The target was the GNAT family acetyltransferase from Ligilactobacillus pobuzihii, in the sequence given here, which may be one domain of the protein.

Target sequence: MLKIKPVTLNQLAQLQEISRQTFLDTFGSDNTSTNMQAYLNEAYSAKKLTNELKDPNSFFFFACFDKTILGYLKLNVNNAQTEKMPQNALEIERIYVKKEYKHQRIGTKLFQKALDLAKSQQKNTLWLGVWENNPVALKFYSKLGFEQIGDHIFQLGDDPQRDLIMQKRLGSNKIN

Starting binder sequence: MLTEEEKEKFEKYRKIIRYIERWGSQFYFLDSKEGSAAAEQFKKLFEDEEFRDLVARLKEKFGPEEYRELLQKLLGG

The two are predicted to dock like this:
């Protein structure tokens, strides 16, 4: 049976493994192994993940089927959020499902956990960043009641890119 | 130790890296045209001359452990 469970400190190795694997699955095919290893060694180090697991404002969850970890979720509140947001907001920083399991509604169950945590933390909004050129993700979040409330524009060389800030007010979804 | 210019560039790239990482952690990116395009942005980051110069300056100015900590903050948020 699929379960969404909090990650504990004794699962640090498993958290590091899935974090690195999910990043590699997305970015690894078009990047050199040297650049990838430099990023993975710093962004998903044991020290960094330990500090995040100990932070009372950061929350990690695994999607599990028996002993198999199929995906993970990282949620932030208060000063753990990656951008300055109101205190009543909860950030979905990472919501990831291993590519082998992507057609099994695991992402929806991870999203439901984010809703449950927002309720338990007395938060009335959810937010996330999403790339403007990801129409599949935009359609998914729009169906879940997210609306764009802002953006960030940046350039790498002459290539401007736009990160959309999407927000869902809790209680705006009237369909069960 | 960091000049004001270096601090501004550090924050600029820390934010850009954060945006790109969040794009890739969405469960709909895998094995898609959009996923390949996002991976190209990550590749462009490591090819960006300003970013590479920043990393080189950090490595030159700091001892190995402090450099590692700064790189971790830059890349990992």
């Amino acid at each position: 049976m699929l379960k969404i469970k909090p990650v504990t400190l004794n699962q640090l190795a498993q958290l590091q493994e899935i974090s690195r694997q999910t990043f590699l699955d997305t970015f690894g095919s078009d990047n050199t192994s040297t650049n990838m290893q430099a990023y993975l060694n710093e962004a998903y180090s044991a020290k960094k993940l330990t500090n995040e697991l100990k932070d009372p404002n950061s929350f990690f969850f695994f999607a599990c089927f028996d002993k198999t970890i199929l995906g993970y979720l990282k949620l932030n509140v208060n000063n753990a959020q990656t951008e300055k947001m109101p205190q009543n907001a909860l950030e979905i920083e990472r919501i990831y499902v291993k590519k082998e399991y992507k057609h099994q509604r695991i992402g929806t169950k991870l999203f439901q956990k984010a809703l449950d945590l927002a309720k338990s933390q007395q938060k009335n909004t959810l937010w996330l960043g999403v790339w403007e050129n990801n129409p599949v993700a935009l359609k998914f979040y729009s169906k879940l009641g997210f609306e764009q409330i802002g953006d960030h524009i940046f350039q790498l060389g002459d290539d401007p890119q736009r990160d959309l800030i999407m927000q869902k007010r809790l209680g705006s979804n009237k369909i069960n | 130790m960091l000049t004001e210019e270096e601090k501004e560039k550090f924050e600029k790239y820390r934010k850009i890296i954060r945006y790109i990482e969040r794009w890739g952690s969405q469960f709909y990116f895998l094995d898609s045209k959009e996923g390949s395009a996002a991976a190209e942005q990550f590749k462009k980051l490591f090819e960006d001359e300003e970013f590479r110069d920043l990393v080189a300056r950090l490595k030159e100015k700091f001892g190995p452990e402090e450099y590692r900590e700064l790189l971790q903050k830059l890349l990992g948020g």

All structures and effects described here were computed by a prediction model, and none has been confirmed by experiment.

Step 1 combined S25P, in the binder's first helix, with E69L, in its fourth. Compared with the template (the best design so far, here the starting one), the variant was much less likely to bind, by the model, and the template was kept. S25 had hydrogen-bonded to the backbone of the target's E93, shared a backbone-to-backbone hydrogen bond with the target's I95 and packed against R94; E69 had formed a salt bridge with the target's K47. The model no longer placed the variant with confidence, so no new contacts can be read. Proline often disturbs a helix, which may have contributed, but the share of E69L is unknown.

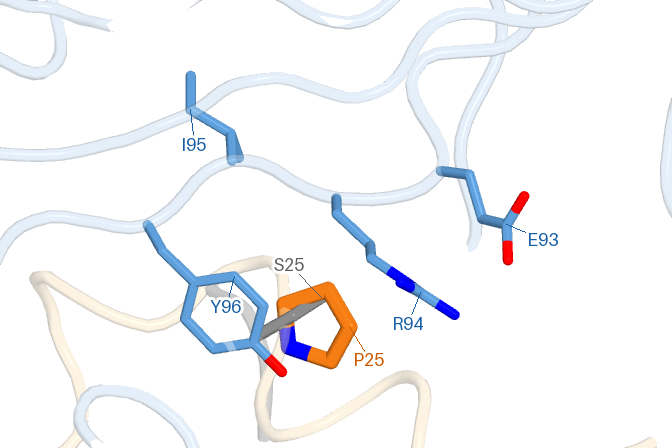
S25P, with the old side chain in gray, the new one in orange and the target's E93, R94, I95 and Y96 in blue. Dashes in these pictures mark polar contacts in a single prediction; some don't hold up in repeat predictions, and the text doesn't count them.

Step 2 tried I16L, in helix 1, with L71A, in helix 4. Predicted binding was greatly reduced, and the template stayed as it was. I16 had packed on the target's F154 and L156, and L71 on the target's E42. Here too the model gave no reliable placement. Both edits kept nonpolar side chains, and the old contacts do not explain so large a loss.

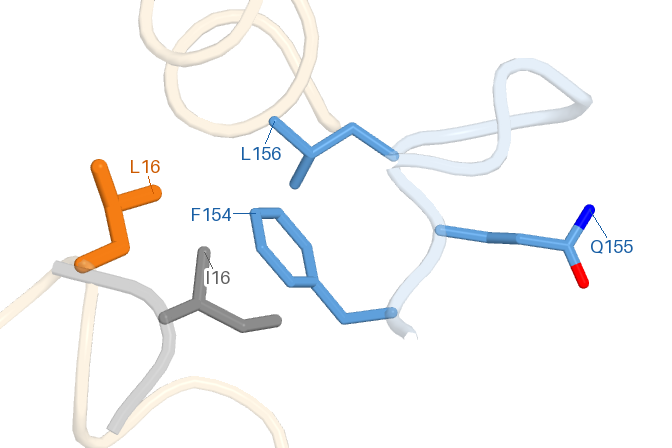
I16L, laid onto the earlier design's pose, with the target's F154, Q155 and L156.

Step 3 introduced E34T, in helix 2, and L75Y, near the end of helix 4. Predicted binding was improved, and both edits entered the template. E34 had packed on the target's P135; T34 packed instead on W131 and N134. Y75 kept the contacts of L75 with the target's Y39 and E42. A larger, aromatic side chain beside Y39 may have helped, though the two edits were not separated.

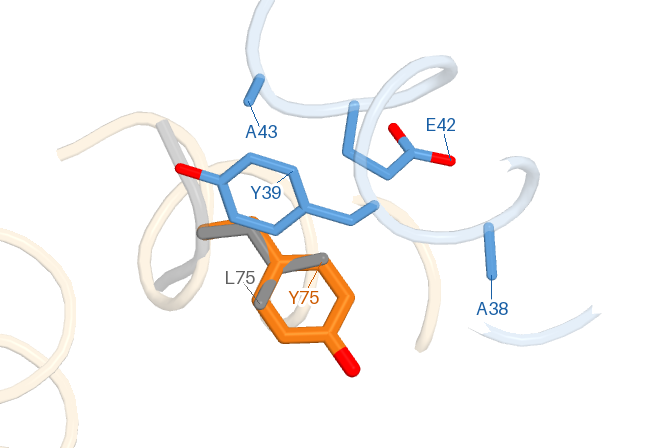
L75Y, with the target's A38, Y39, E42 and A43.

Step 4 paired W23F, in helix 1, with A37V, in helix 2. Predicted binding was essentially unchanged, and the template was retained. W23 had packed on the target's W131, F154 and Q161 and hydrogen-bonded to D163. The binder's new F23 kept all three packing contacts and added the target's F27, but lost the hydrogen bond. V37 packed on the target's W131, as A37 had. The retained aromatic packing may have offset the lost hydrogen bond.

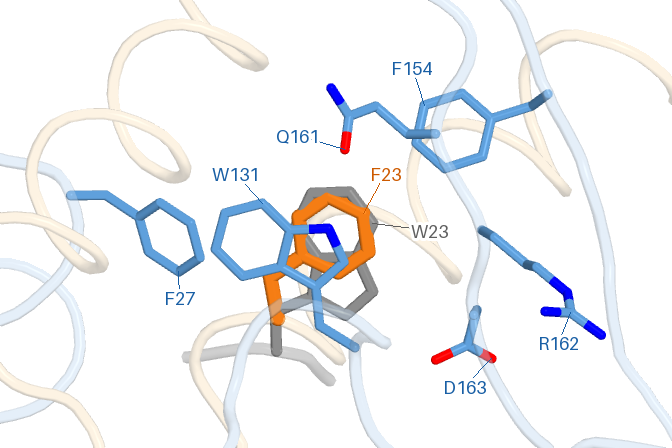
W23F, with the target's F27, W131, F154, Q161, R162 and D163.

Step 5 made four edits: Y19W in helix 1, Y28W and L30M in the loop that follows, and A38L in helix 2. By the model, the variant was more likely to bind than the template, and it became the new one. W19 kept Y19's contacts with the target's H152, F154 and D163 and added a hydrogen bond to E83. Y28 had packed on the target's V97, K102, Q104 and G107; W28 packed on I95, V97, G107, T108 and F140. M30 still packed on the target's N134 and gained a backbone hydrogen bond to K102, while L38 added F27 to A38's contact with W131. Larger nonpolar surface may have contributed, but no single edit can be credited.

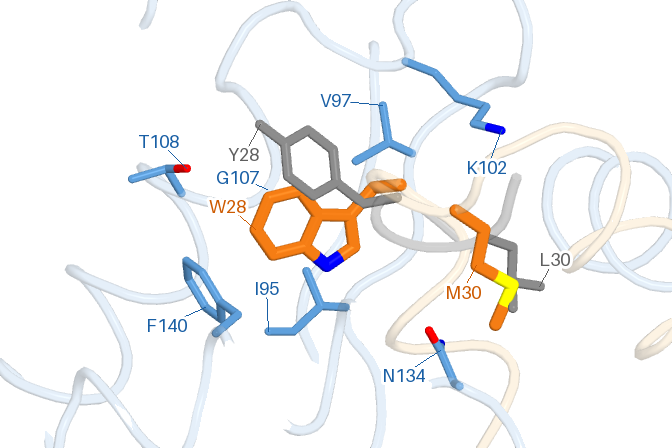
Y28W and L30M, with the target's I95, V97, K102, G107, T108, N134 and F140.

Step 6 applied E21D and S25G, both in helix 1. Predicted binding was about the same, so the template was not replaced. E21 had hydrogen-bonded to the target's Y44 and formed a salt bridge with R94, despite lying close to the like-charged E93. D21 kept both interactions and added a hydrogen bond to Y39. G25 lost the side-chain hydrogen bonds of S25 to the backbone of the target's E93 and I95, but shared a backbone-to-backbone one with I95. Keeping the acid's charge probably limited the effect at position 21.

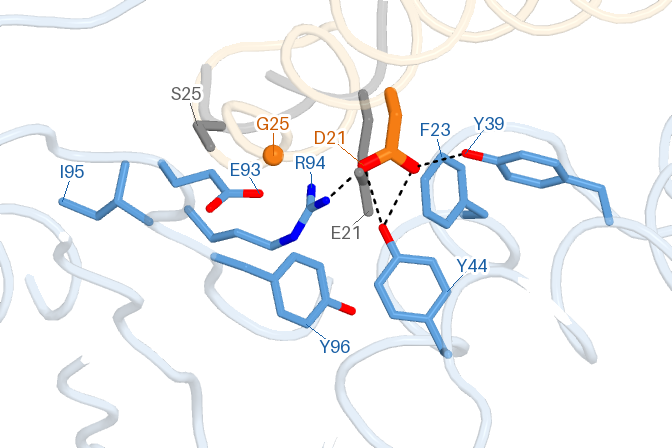
E21D and S25G, with the target's F23, Y39, Y44, E93, R94, I95 and Y96.

Step 7 tested W19Y, in helix 1, with F42M, in helix 2. Predicted binding barely moved, and the template was kept. Y19 lost the hydrogen bond to the target's E83 but kept the one to H152, along with packing on H152, F154 and D163. F42 had packed on the target's F23, F27, M36 and Y39; M42 kept only the first two. Both replacements still offered sizeable side chains to the target, which may be why little changed.

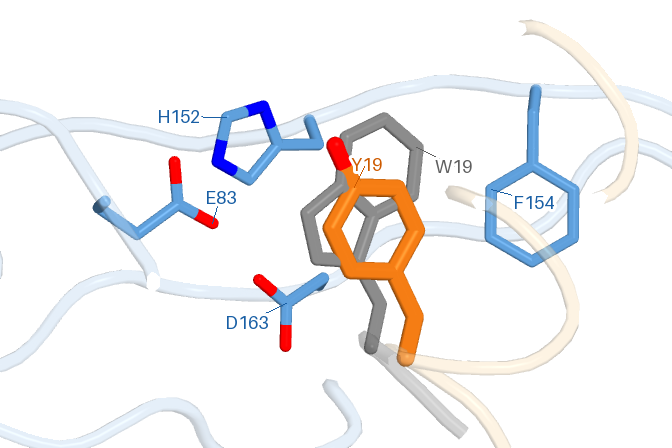
W19Y, with the target's E83, H152, F154 and D163.

Step 8 brought together E21D, R22Q and W23Q, in helix 1, and A39H, in helix 2. Predicted binding was weaker, and the template stood. D21 again held the target's Y44 and R94. R22 had hydrogen-bonded to the target's T82 and formed salt bridges with E83, E91 and D163, whereas Q22 made only slight contact with E93 and R94. Q23 kept the hydrogen bond to D163 and gained others to the backbone of G129 and W131, but lost packing on F154. H39 added contacts with the target's D30 and N31. Losing arginine's positive charge among acidic residues is one plausible cause, though the edits were not tested apart.

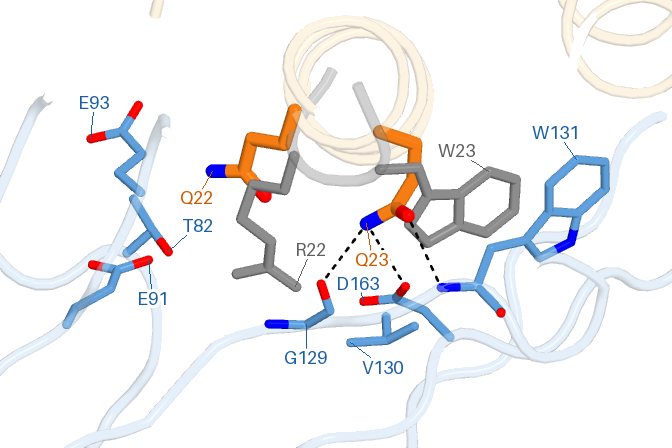
W23Q and R22Q, with the target's T82, E91, E93, G129, V130, W131 and D163.

Step 9 changed G24M and S25M, at the end of helix 1, and F27R and F29L, in the loop. Predicted binding was improved, and all four edits were carried forward. G24 had made only slight contacts; M24 packed on the target's F23, T26 and F27 and made a backbone hydrogen bond to T22. M25 gave up S25's hydrogen bonds to the backbone of E93 and I95 but packed on the target's S19, T22, Y44, Y72 and R94. R27 lost most of F27's contact with the target's D25, T26 and K102, while L29 packed on V136, A137 and F140 just as F29 had. The added methionine packing may explain the gain, but the edits came as a set.

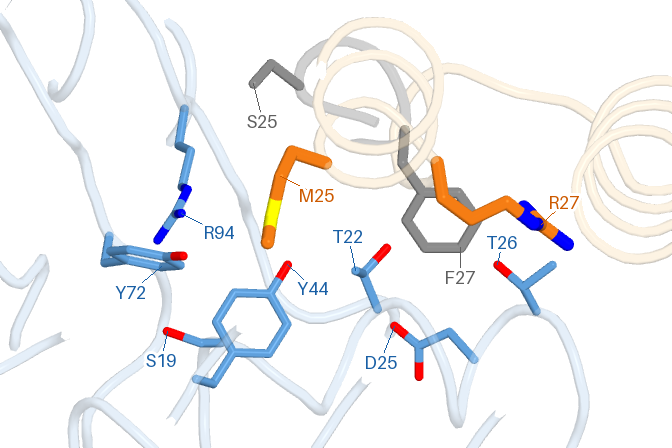
S25M and F27R, with the target's S19, T22, D25, T26, Y44, Y72 and R94.

Step 10 returned to position 19 with W19Y and added Q41R, in helix 2. The variant was about as likely to bind as the template, by the model, and was not adopted. Y19 exchanged a hydrogen bond to the target's E83 for one to H152 and kept the packing on H152, F154 and D163. R41 still packed on the target's Q161 and gained packing on L156 and a salt bridge with D159. The binder's K44 already paired with D159, so the added charge may have been partly redundant.

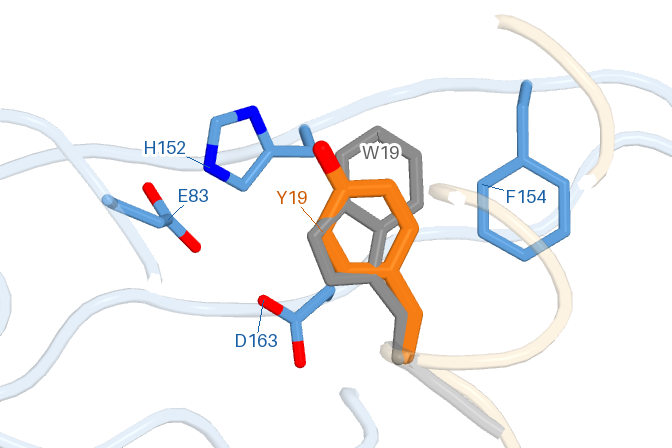
W19Y, with the target's E83, H152, F154 and D163.

Step 11 combined I17V with E21D, both in helix 1. It left predicted binding nearly unchanged, and the template remained. V17 packed on the target's Y39, as I17 had. D21 kept its hydrogen bond to Y44 and gained one to Y39, but its salt bridge with R94 was no longer seen. Both edits were conservative, in keeping with the small effect.

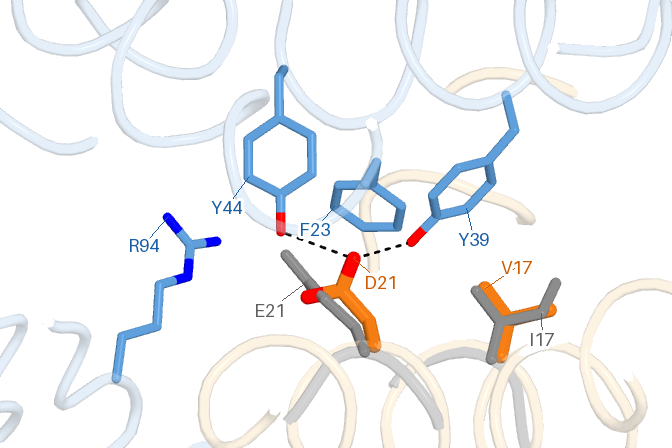
E21D and I17V, with the target's F23, Y39, Y44 and R94.

Step 12 made Q26T, in helix 1, and G76A, at the end of helix 4. Predicted binding was reduced, and the edits were not kept. Q26 had hydrogen-bonded to the target's Y141 and to the backbone of G129; T26 made only slight contacts with I95, N134 and Y141. A76 lost the backbone hydrogen bond to the target's K48 but packed on E42 and K48. Threonine's shorter side chain may have been unable to replace the glutamine's contacts.

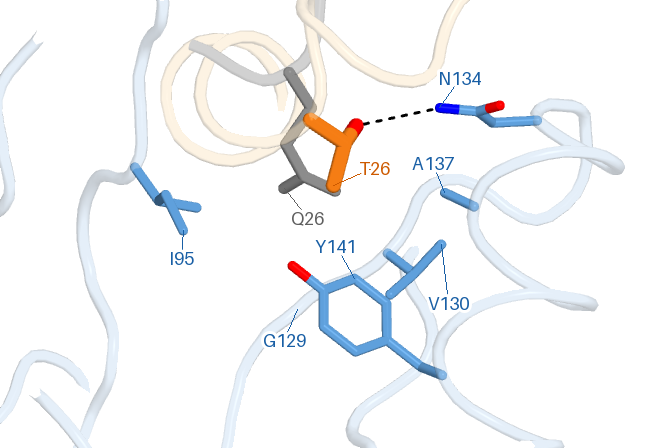
Q26T, with the target's I95, G129, V130, N134, A137 and Y141.

Step 13 paired R22T with M24E, both in helix 1. The variant was far less likely to bind, by the model, and the template was unchanged. R22 had formed salt bridges with the target's E83 and D163, and M24 had packed on F23, T26 and F27. The variant could not be placed with confidence. The edits removed a positive charge facing acids and put a negative one near phenylalanines, either of which may have hurt.

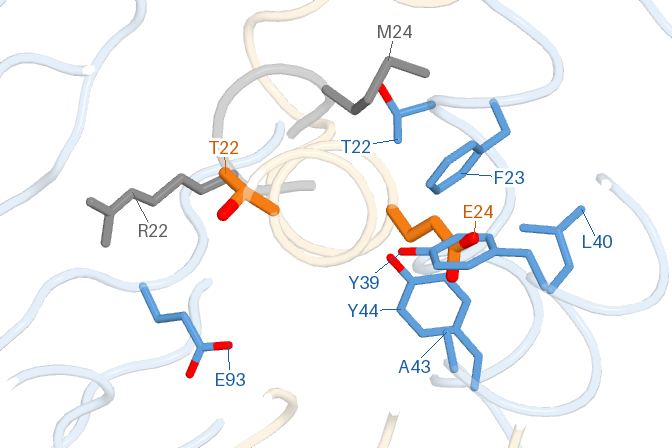
R22T and M24E, laid onto the earlier design's pose, with the target's T22, F23, Y39, L40, A43, Y44 and E93.

Step 14 joined E21L and Q26R, in helix 1, with A37T and F46V, in helix 2. Predicted binding was much weaker, and the template was kept. The binder shifted on the target. L21 packed on Y39 but lost the contacts with Y44 and R94; R26 lost those with G129 and Y141, reaching the backbone of I92 and packing on I95 instead. T37 packed on W131, and V46 hardly met N35, on which F46 had packed. Leucine cannot replace an acid's polar contacts, a likely part of the loss, but the edits were not separated.

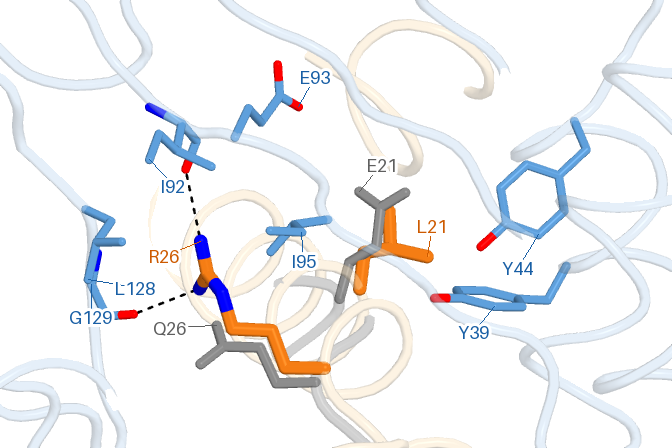
Q26R and E21L, with the target's Y39, Y44, I92, E93, I95, L128 and G129.

Step 15 edited M24K and M25L in helix 1, L29F in the loop and Q72V in helix 4. Predicted binding was greatly reduced, and the template was retained. M24 and M25 had made the packing contacts described in step 9, L29 had packed on the target's V136, A137 and F140, and Q72 had hydrogen-bonded to E42. No confident placement was obtained for the variant. A charged lysine beside the target's F23 and F27 may have been unfavorable, but the cause was not isolated.

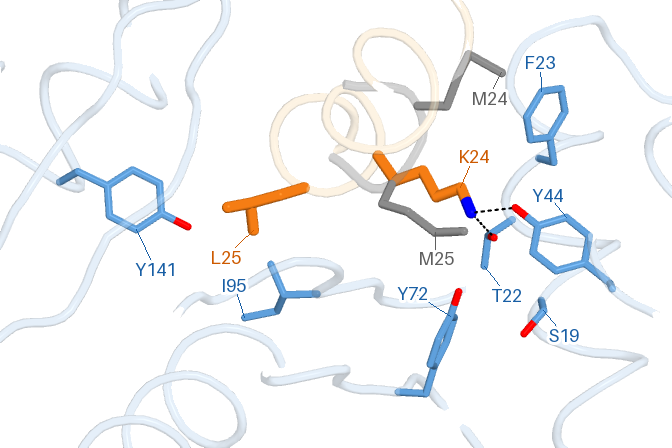
M24K and M25L, with the target's S19, T22, F23, Y44, Y72, I95 and Y141.

The best design overall was the template set in step 9, whose predicted binding was much stronger than that of the starting design.

Final binder sequence: MLTEEEKEKFEKYRKIIRWIERWMMQRWLMDSKTGSALAEQFKKLFEDEEFRDLVARLKEKFGPEEYRELLQKLYGG

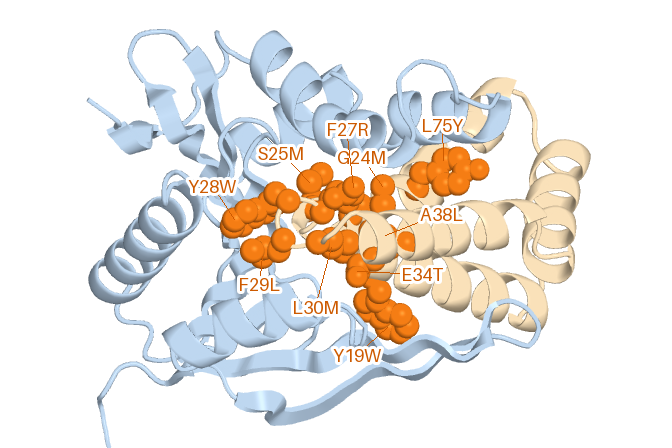
The whole final complex, with the target in pale blue, the binder in pale orange and the side chains that differ from the start as orange spheres.

Taken together, the predictions favored a binder that covered this target mainly with helix 1 and the loop after it, supported by helix 2 and the end of helix 4. Position 22 favored arginine, facing the target's E83 and D163; both sets that replaced it with an uncharged residue lost. Position 21 favored an acid that could hydrogen-bond to Y44: aspartate was tolerated, whereas leucine appeared in a losing set. Position 23 accepted tryptophan or phenylalanine against W131 and F154, and position 19 tryptophan or tyrosine against H152 and F154. Glutamine suited position 26, beside G129 and Y141, and both sets that replaced it lost.

Methionine at 24 and 25 came in with an improvement. Charged residues at 24 are best avoided near F23 and F27, as both sets containing one failed, and so is proline at 25, although glycine was tolerated there before position 24 changed. W28, L38 and Y75 also arrived in improved sets, adding or keeping nonpolar contact with the target. Most of these edits were tested in company, so the preferences remain provisional.